The target is an ABM domain-containing protein from Frankia.

Target sequence: MSVIVAVTLKVDPAALQQLFASKADIFTSIAERAQKVGALHHRFLAGHGQVIILDEWDSTEAFQEFFTNQPEIAALMRDAGVEGPPEIQVWQPIEGAPDTF

Starting nanobody (VHH), numbered sequentially along the chain rather than by an antibody scheme: QVQLVESGGGLVQAGGSLRLSCAASGFTSSVWRMEWYRQAPGKEREGLLSIDSAGHGTRYADSVKGRFTISRDNAKNTVYLQMNSLKPEDTAVYYCNVLEDVGPNTWRYYWGQGTQVTVSA

Predicted complex (target, then binder):
Amino acid sequence: MSVIVAVTLKVDPAALQQLFASKADIFTSIAERAQKVGALHHRFLAGHGQVIILDEWDSTEAFQEFFTNQPEIAALMRDAGVEGPPEIQVWQPIEGAPDTF
Amino acid sequence: QVQLVESGGGLVQAGGSLRLSCAASGFTSSVWRMEWYRQAPGKEREGLLSIDSAGHGTRYADSVKGRFTISRDNAKNTVYLQMNSLKPEDTAVYYCNVLEDVGPNTWRYYWGQGTQVTVSA
């Protein structure tokens, strides 16, 4: 069963969006490698004074192994001005909800 | 406030030894795992060794088997990487990482700035 991973970043969304434009190849390279090892969905959300990377992965272990082995991610976070460490929460989908769509 | 301070990098001749240190401070929760990684120019980042709070080590890289040893001083919240029989292919930036356990399925992940190790032939 897949898991939902929320990575919370204390960062200005505008600074992050500037990196989307200037370093697009790095972002897409990371995303392509992630998909080969179990990433199913990946998006950036802004709100509540922060940014969330909201992912779906095959497993918690697949996410942890990938995320800890990508020094480019740390460099991008540093370039974007992320304050403090990413906070990572893993969520289990609840199966069988009749209102899922 | 949390700090990771890496030290011990430098230039060394092949066959030599270095000891890297990463001092972690300012955590308000338990430090679950401390890890060493490296990245050589033009290569993927390579996970090397990790050590948990009980002192149990895990080796991720066969390339360092018998040459690199991880250890931890819990009183100082410091992890060490002892590197022996160094080869030119060990030239890389070495990173210390720390996972702080802040709750069920919840972590904070800290990356160090890295320290350069250069092994000359």

All structures and binding effects here are computed rather than measured, and they may be mistaken.

As a result of glycine in place of the binder's Tyr109, predicted affinity falls sharply. In the starting design, which serves as the first template, this CDR3 tyrosine rests against Phe67 and Thr68 on a target helix, and its backbone hydrogen-bonds to that of the target's Pro86. The variant has no dependable pose. Glycine removes the ring and loosens the backbone, and either could unsettle the loop.

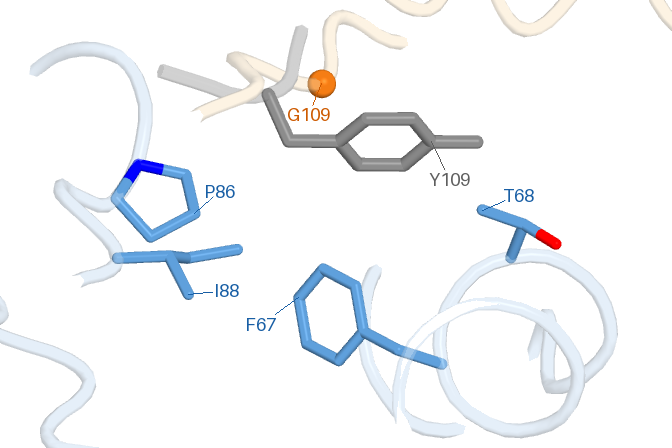
Glycine in place of Tyr109, with the old side chain in gray, the new residue in orange, and the target's Phe67, Thr68, Pro86 and Ile88 in blue. In every panel, a dashed line is a polar contact in that particular model; the description keeps to bonds found in a majority of the models.

With arginine in place of the binder's Tyr109, the predicted binding outlook is strongly negative. Again the model cannot place the binder reliably. Arginine is long, so bulk alone does not seem to be enough here. Its charged tip is probably a poor partner for the nonpolar surface around the target's Phe67.

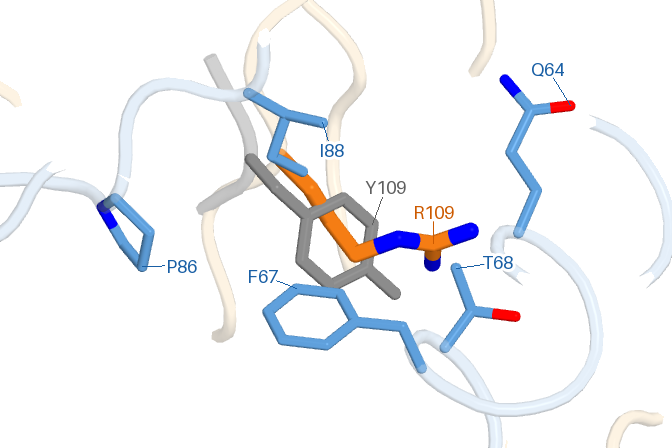
Arginine in place of Tyr109, overlaid on the template's pose, near the target's Gln64, Phe67, Thr68, Pro86 and Ile88.

With glutamate in place of Tyr109 and phenylalanine in place of Tyr110, the binder's modelled affinity is lower than the template's. Tyr110, also in CDR3, lies against the target's Pro85, and phenylalanine retains a ring that could do the same. That leaves the charge beside the target's Phe67 as the likelier cause, though the pose is uncertain and the replacements are not separated.

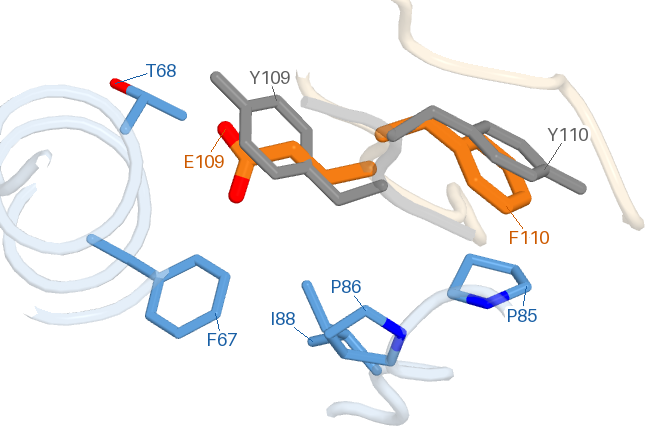
Glutamate in place of Tyr109 and phenylalanine in place of Tyr110, overlaid on the template's pose, with the target's Phe67, Thr68, Pro85, Pro86 and Ile88.

For glutamate in place of Thr106 and asparagine in place of Tyr109 in the binder, the computed verdict on binding is much worse. In the template, CDR3's Thr106 sits against Glu87 and Gln89 on a target strand. No trustworthy pose emerges for this design. Glutamate could repel Glu87, while the small, polar asparagine could leave the target's Phe67 poorly covered.

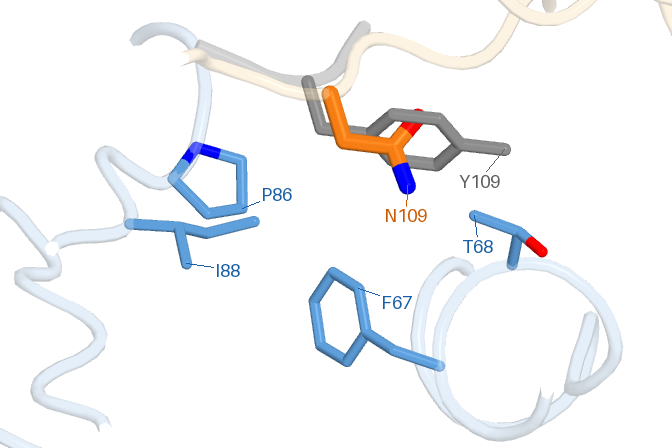
Asparagine in place of Tyr109, overlaid on the template's pose, with the target's Phe67, Thr68, Pro86 and Ile88.

Consider glutamate in place of the binder's Thr106 with glutamine in place of its Tyr110, which is predicted to weaken binding greatly. Tyr109 is intact, yet the binder still finds no settled position. Like charges meeting at the target's Glu87 are again suspect, but so is the loss of the ring against its Pro85.

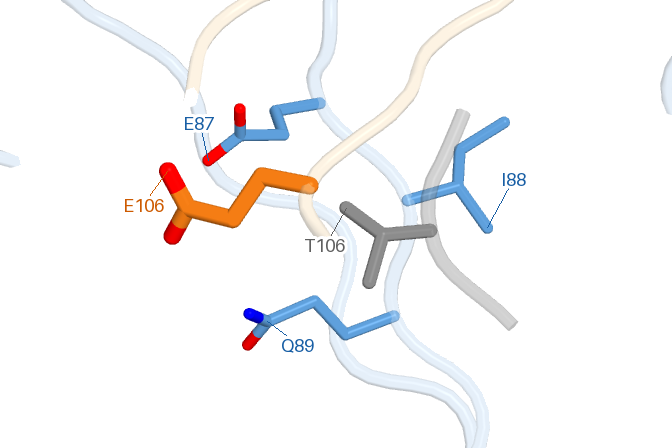
Glutamate in place of Thr106, overlaid on the template's pose, beside the target's Glu87, Ile88 and Gln89.

With isoleucine in place of the binder's Asn97 and valine in place of its Thr106, predicted affinity holds about level. Asn97, at the base of CDR3, only grazes the target's Thr68, and isoleucine makes no lasting contact. Valine has nearly the shape of threonine and keeps the contacts with the target's Glu87 and Gln89, suggesting that the hydroxyl is dispensable. The binder's Arg45 slips off the target's Asn69, and the template stays unchanged.

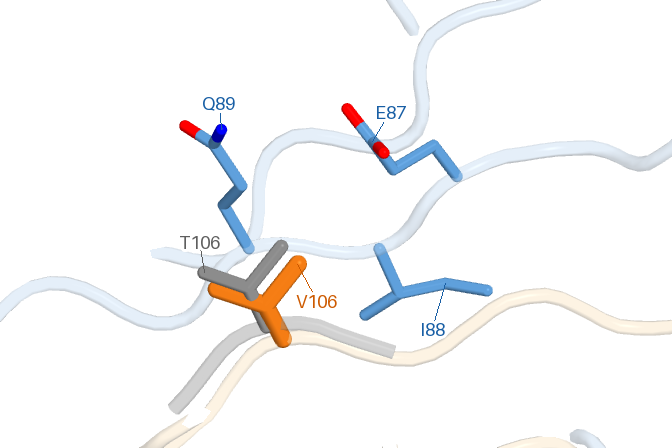
Valine in place of Thr106, beside the target's Glu87, Ile88 and Gln89.

For phenylalanine in place of the binder's Asn105, the computed binding outlook is very unfavorable. This CDR3 asparagine forms a backbone hydrogen bond with the target's Val90, and the variant yields no reliable pose. Phenylalanine could in principle make the same bond, so the contacts do not explain the loss. Perhaps the loop needs a shape that asparagine adopts more easily.

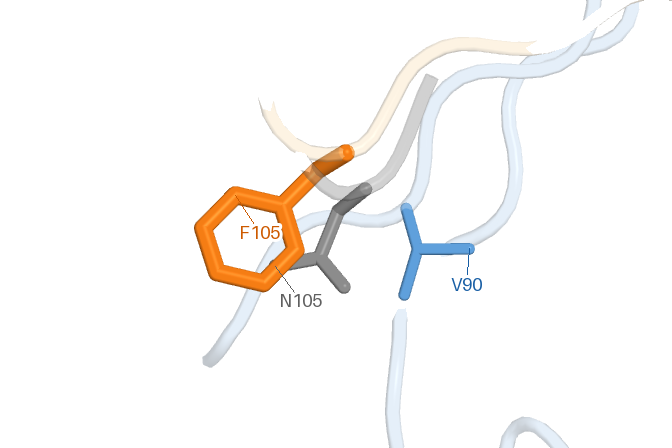
Phenylalanine in place of Asn105, next to the target's Val90.

With histidine in place of Arg108 and leucine in place of Tyr109, the binder's modelled affinity is higher than the template's. Histidine preserves CDR3's contact with the target's Pro85 and Glu87, trading a salt bridge to Glu87 for a hydrogen bond. Leucine keeps tyrosine's contacts with the target's Phe67, Thr68 and Pro86, and also reaches Ile88, so a branched hydrocarbon appears to suit this patch.

Elsewhere, the binder's Glu35 gains a hydrogen bond to the target's Thr68, its Arg45 gains one to the backbone of Asn69, and its Tyr37 meets Pro71. The nanobody may be sitting more snugly against the helix, though neither replacement can be credited alone. This design becomes the template.

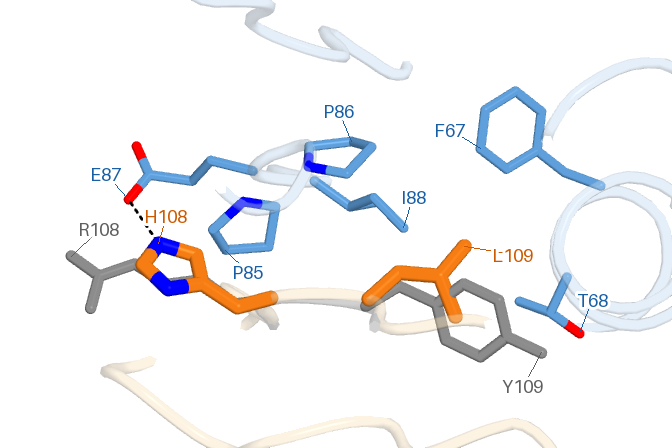
Leucine in place of Tyr109 and histidine in place of Arg108, with the target's Phe67, Thr68, Pro85, Pro86, Glu87 and Ile88.

For proline in place of the binder's Asn97, the predicted verdict on binding is little change. In the new template, Asn97 hydrogen-bonds to the target's Asn69 and to the backbone of Thr68, whereas proline simply leans on Thr68. The binder's Arg45 also loses its bond to Asn69, but its Leu99 and Trp107 pick up contact with the target's Gln64 and Thr60, respectively. These shifts may offset each other, and proline is not carried forward.

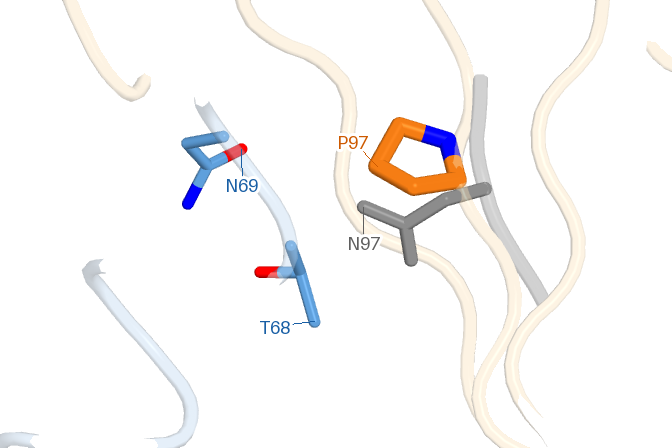
Proline in place of Asn97, near the target's Thr68 and Asn69.

Consider arginine in place of the binder's Asn105 with tyrosine in place of its Leu109, which is expected to worsen binding. Arginine maintains the backbone bond to the target's Val90. The restored tyrosine hydrogen-bonds to the backbone of the target's Thr68 but does not reach Ile88. Meanwhile the binder's Trp111 loses its own bond to that backbone, and its Tyr37 and Tyr95 part from the target's Asn69 and Pro71. The larger ring may shift the framework off the helix, but arginine could share the blame.

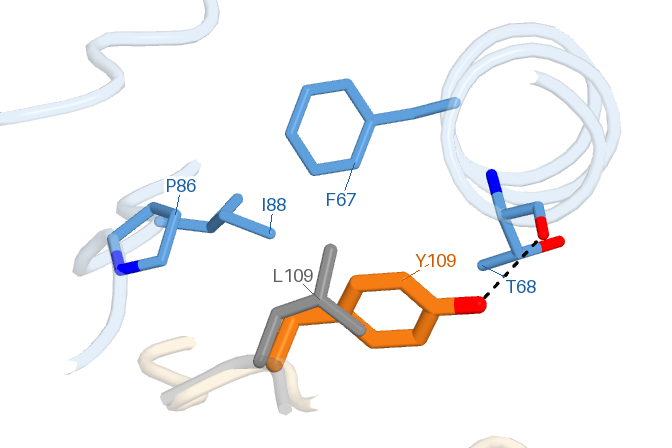
Tyrosine in place of Leu109, with the target's Phe67, Thr68, Pro86 and Ile88.

As a result of tryptophan in place of the binder's Leu99, predicted affinity increases. This CDR3 leucine touches only the target's Thr68, while the broad indole ring spans Gln64, Thr68 and Ile88, from helix to strand. The binder's Asn97 also gains a hydrogen bond to Thr68. In exchange, its Leu109 gives up the target's Ile88 and the backbone bond to Pro86, and its Tyr95 leaves Pro71. The extra surface covered by tryptophan apparently outweighs these losses, and this design becomes the template.

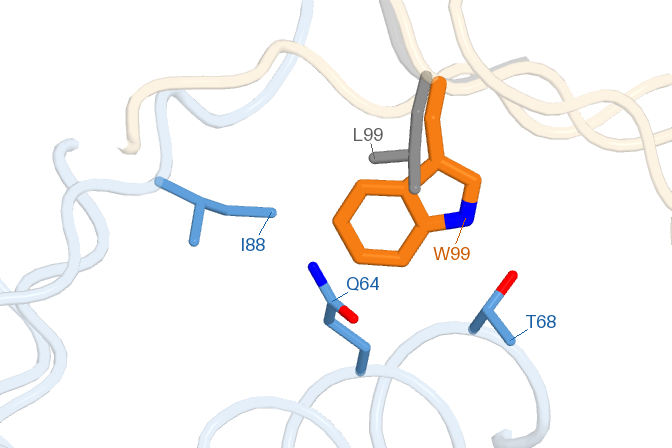
Tryptophan in place of Leu99, with the target's Gln64, Thr68 and Ile88.

With asparagine in place of the binder's Glu46 and glutamine in place of its Leu109, the modelled binding outlook is decidedly poor. Framework position 46 only brushes the target's Asn69 with either side chain. Glutamine still touches the target's Phe67 and now hydrogen-bonds to Thr68, but the binder's Glu35 and Asn97 lose their bonds to that threonine. A polar group at 109 probably disrupts this network while covering Phe67 less well, although it is not tested alone here.

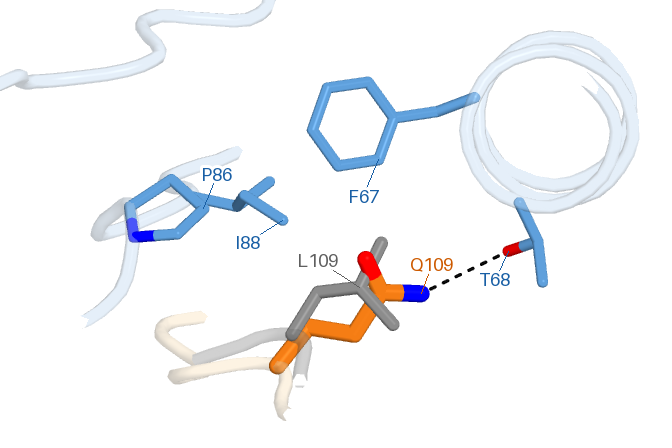
Glutamine in place of Leu109, with the target's Phe67, Thr68, Pro86 and Ile88.

With threonine in place of Asn105 and arginine in place of Trp107, the binder's computed affinity is far below the template's. Trp107 in CDR3 covers the target's Thr60, Ile88 and Val90 and pairs its backbone with Ile88, while Asn105 holds Val90. The variant has no credible pose. Putting a charge on this largely hydrophobic patch is a plausible cause, though the change at 105 may be harmful too.

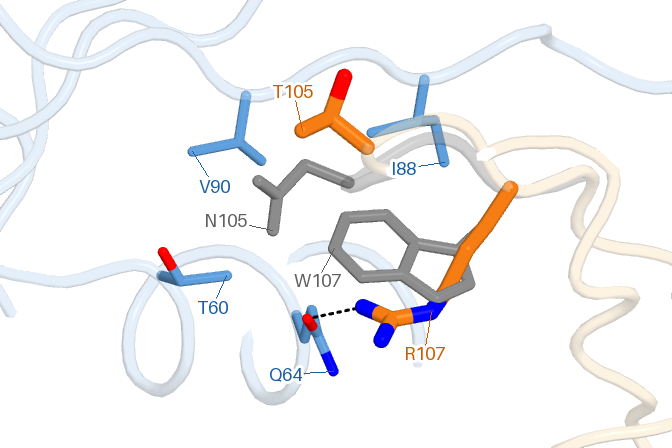
Arginine in place of Trp107 and threonine in place of Asn105, with the target's Thr60, Gln64, Ile88 and Val90.

For leucine in place of Asn97 and serine in place of Asn105 in the binder, the predicted verdict on binding is worse. Serine keeps asparagine's contacts with the target's Val90. Leucine lies against the target's Thr68 but cannot replace the hydrogen bonds of Asn97. The binder's Glu35 and Trp111 lose their bonds to Thr68 as well, and Trp111 leaves Ile73, although Leu109 regains Ile88. The visible losses center on Thr68, but proline tolerably replaced Asn97 in the previous template, so serine may matter too.

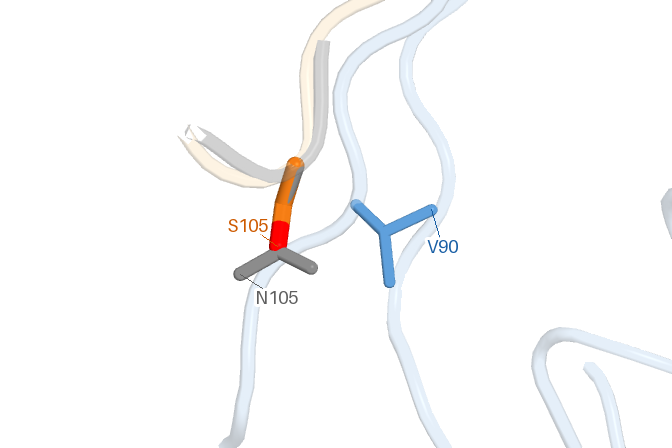
Serine in place of Asn105, next to the target's Val90.

Consider serine in place of the binder's Glu46 with glutamine in place of its Gly47, which is predicted to leave binding about the same. Both original framework residues only skim the target's Asn69. Serine makes no consistent contact, glutamine hydrogen-bonds to the target's Glu65, and the binder's Arg33 forms a salt bridge with that glutamate. Polar contacts at the rim may gain little over contact with water. The template is retained.

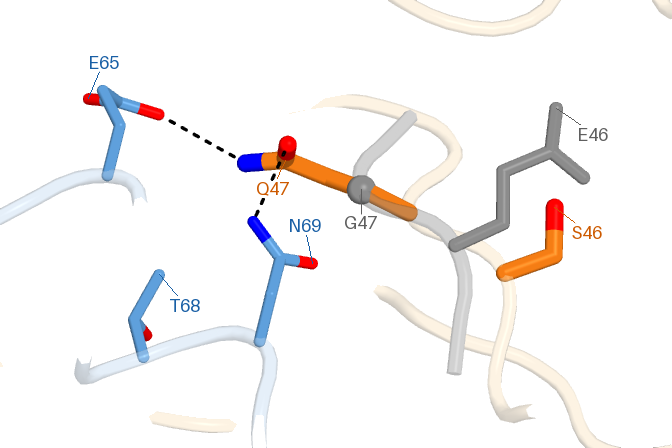
Glutamine in place of Gly47 and serine in place of Glu46, near the target's Glu65, Thr68 and Asn69.

As a result of tryptophan in place of the binder's His108, predicted affinity decreases. Tryptophan meets the target's Pro85 and Glu87 and hydrogen-bonds to Glu87 just as histidine does, and the binder's Leu109 even recovers its backbone bond to Pro86. The contacts do not account for the decline, but the larger ring reaches no new partner.

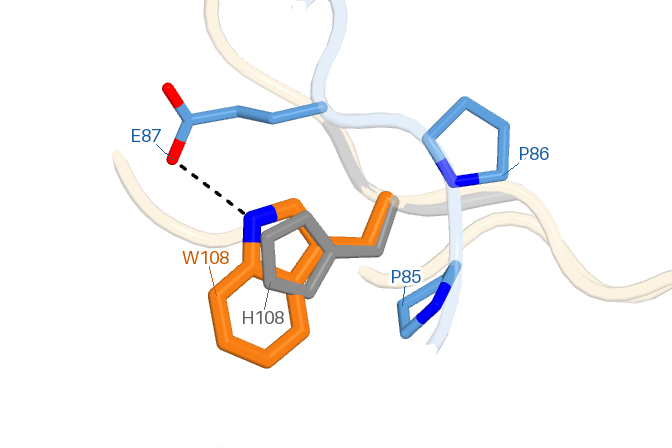
Tryptophan in place of His108, with the target's Pro85, Pro86 and Glu87.

With aspartate in place of the binder's Asn97 and valine in place of its Thr106, the computed binding outlook is negative. Valine again keeps the contacts with the target's Glu87 and Gln89. Aspartate lacks asparagine's hydrogen-bond donor and drifts to the edge of contact with the target's Thr68. The binder's Leu109 also leaves Thr68, and its Trp111 loses both Ile73 and the bond to the Thr68 backbone. Since valine was tolerated in an earlier pairing, aspartate is the likelier cause.

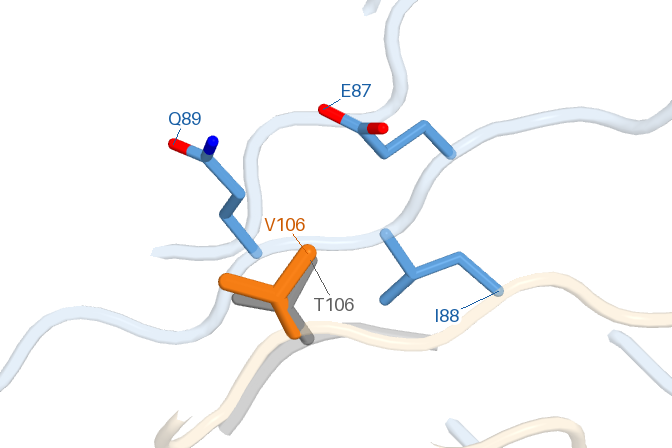
Valine in place of Thr106, beside the target's Glu87, Ile88 and Gln89.

The best design overall carries tryptophan in place of Leu99, histidine in place of Arg108 and leucine in place of Tyr109. It is predicted to bind far better than the starting design, with moderate confidence in the modelled interface.

Final sequence: QVQLVESGGGLVQAGGSLRLSCAASGFTSSVWRMEWYRQAPGKEREGLLSIDSAGHGTRYADSVKGRFTISRDNAKNTVYLQMNSLKPEDTAVYYCNVWEDVGPNTWHLYWGQGTQVTVSA

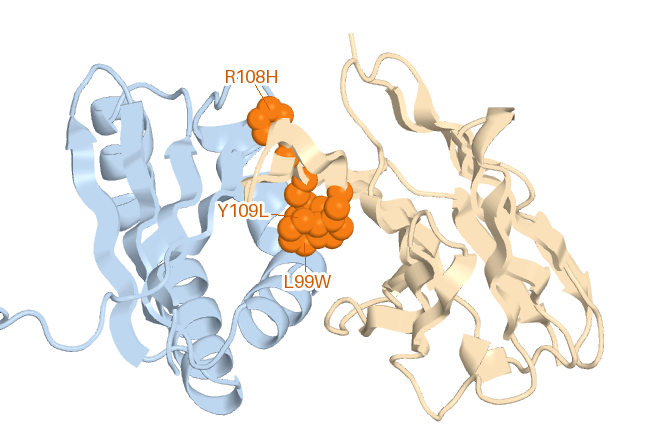
The whole final complex, with the target in pale blue, the binder in pale orange, and the side chains that differ from the start as orange spheres.

The predictions favor a binder whose CDR3 pairs its backbone with the target strand at Ile88 and Val90 while laying hydrophobic side chains between that strand and the helix bearing Phe67 and Thr68. On the binder, that means a broad aromatic at 99, a nonpolar residue such as leucine at 109, and retention of Trp107 and Tyr110. The framework's Trp111, unchanged throughout, covers the target's Phe67, Ile73, Ala74, Met77 and Pro86, while Tyr37 and Arg45 line the stretch from Thr68 to Pro71.

The favored polar contacts are hydrogen bonds from the binder's Glu35, Asn97 and Trp111 to the target's Thr68, and from a compact His108 to Glu87. Binder position 106 suits a small branched residue, and 105 is safest as asparagine, since every design that changes it fares worse. The predictions argue against glycine or charged and amide side chains at 109, and against tryptophan at 108. On evidence from paired replacements only, they also disfavor glutamate at 106, arginine at 107 and aspartate at 97. Extra polar contacts with the target's Glu65 bring no clear predicted benefit.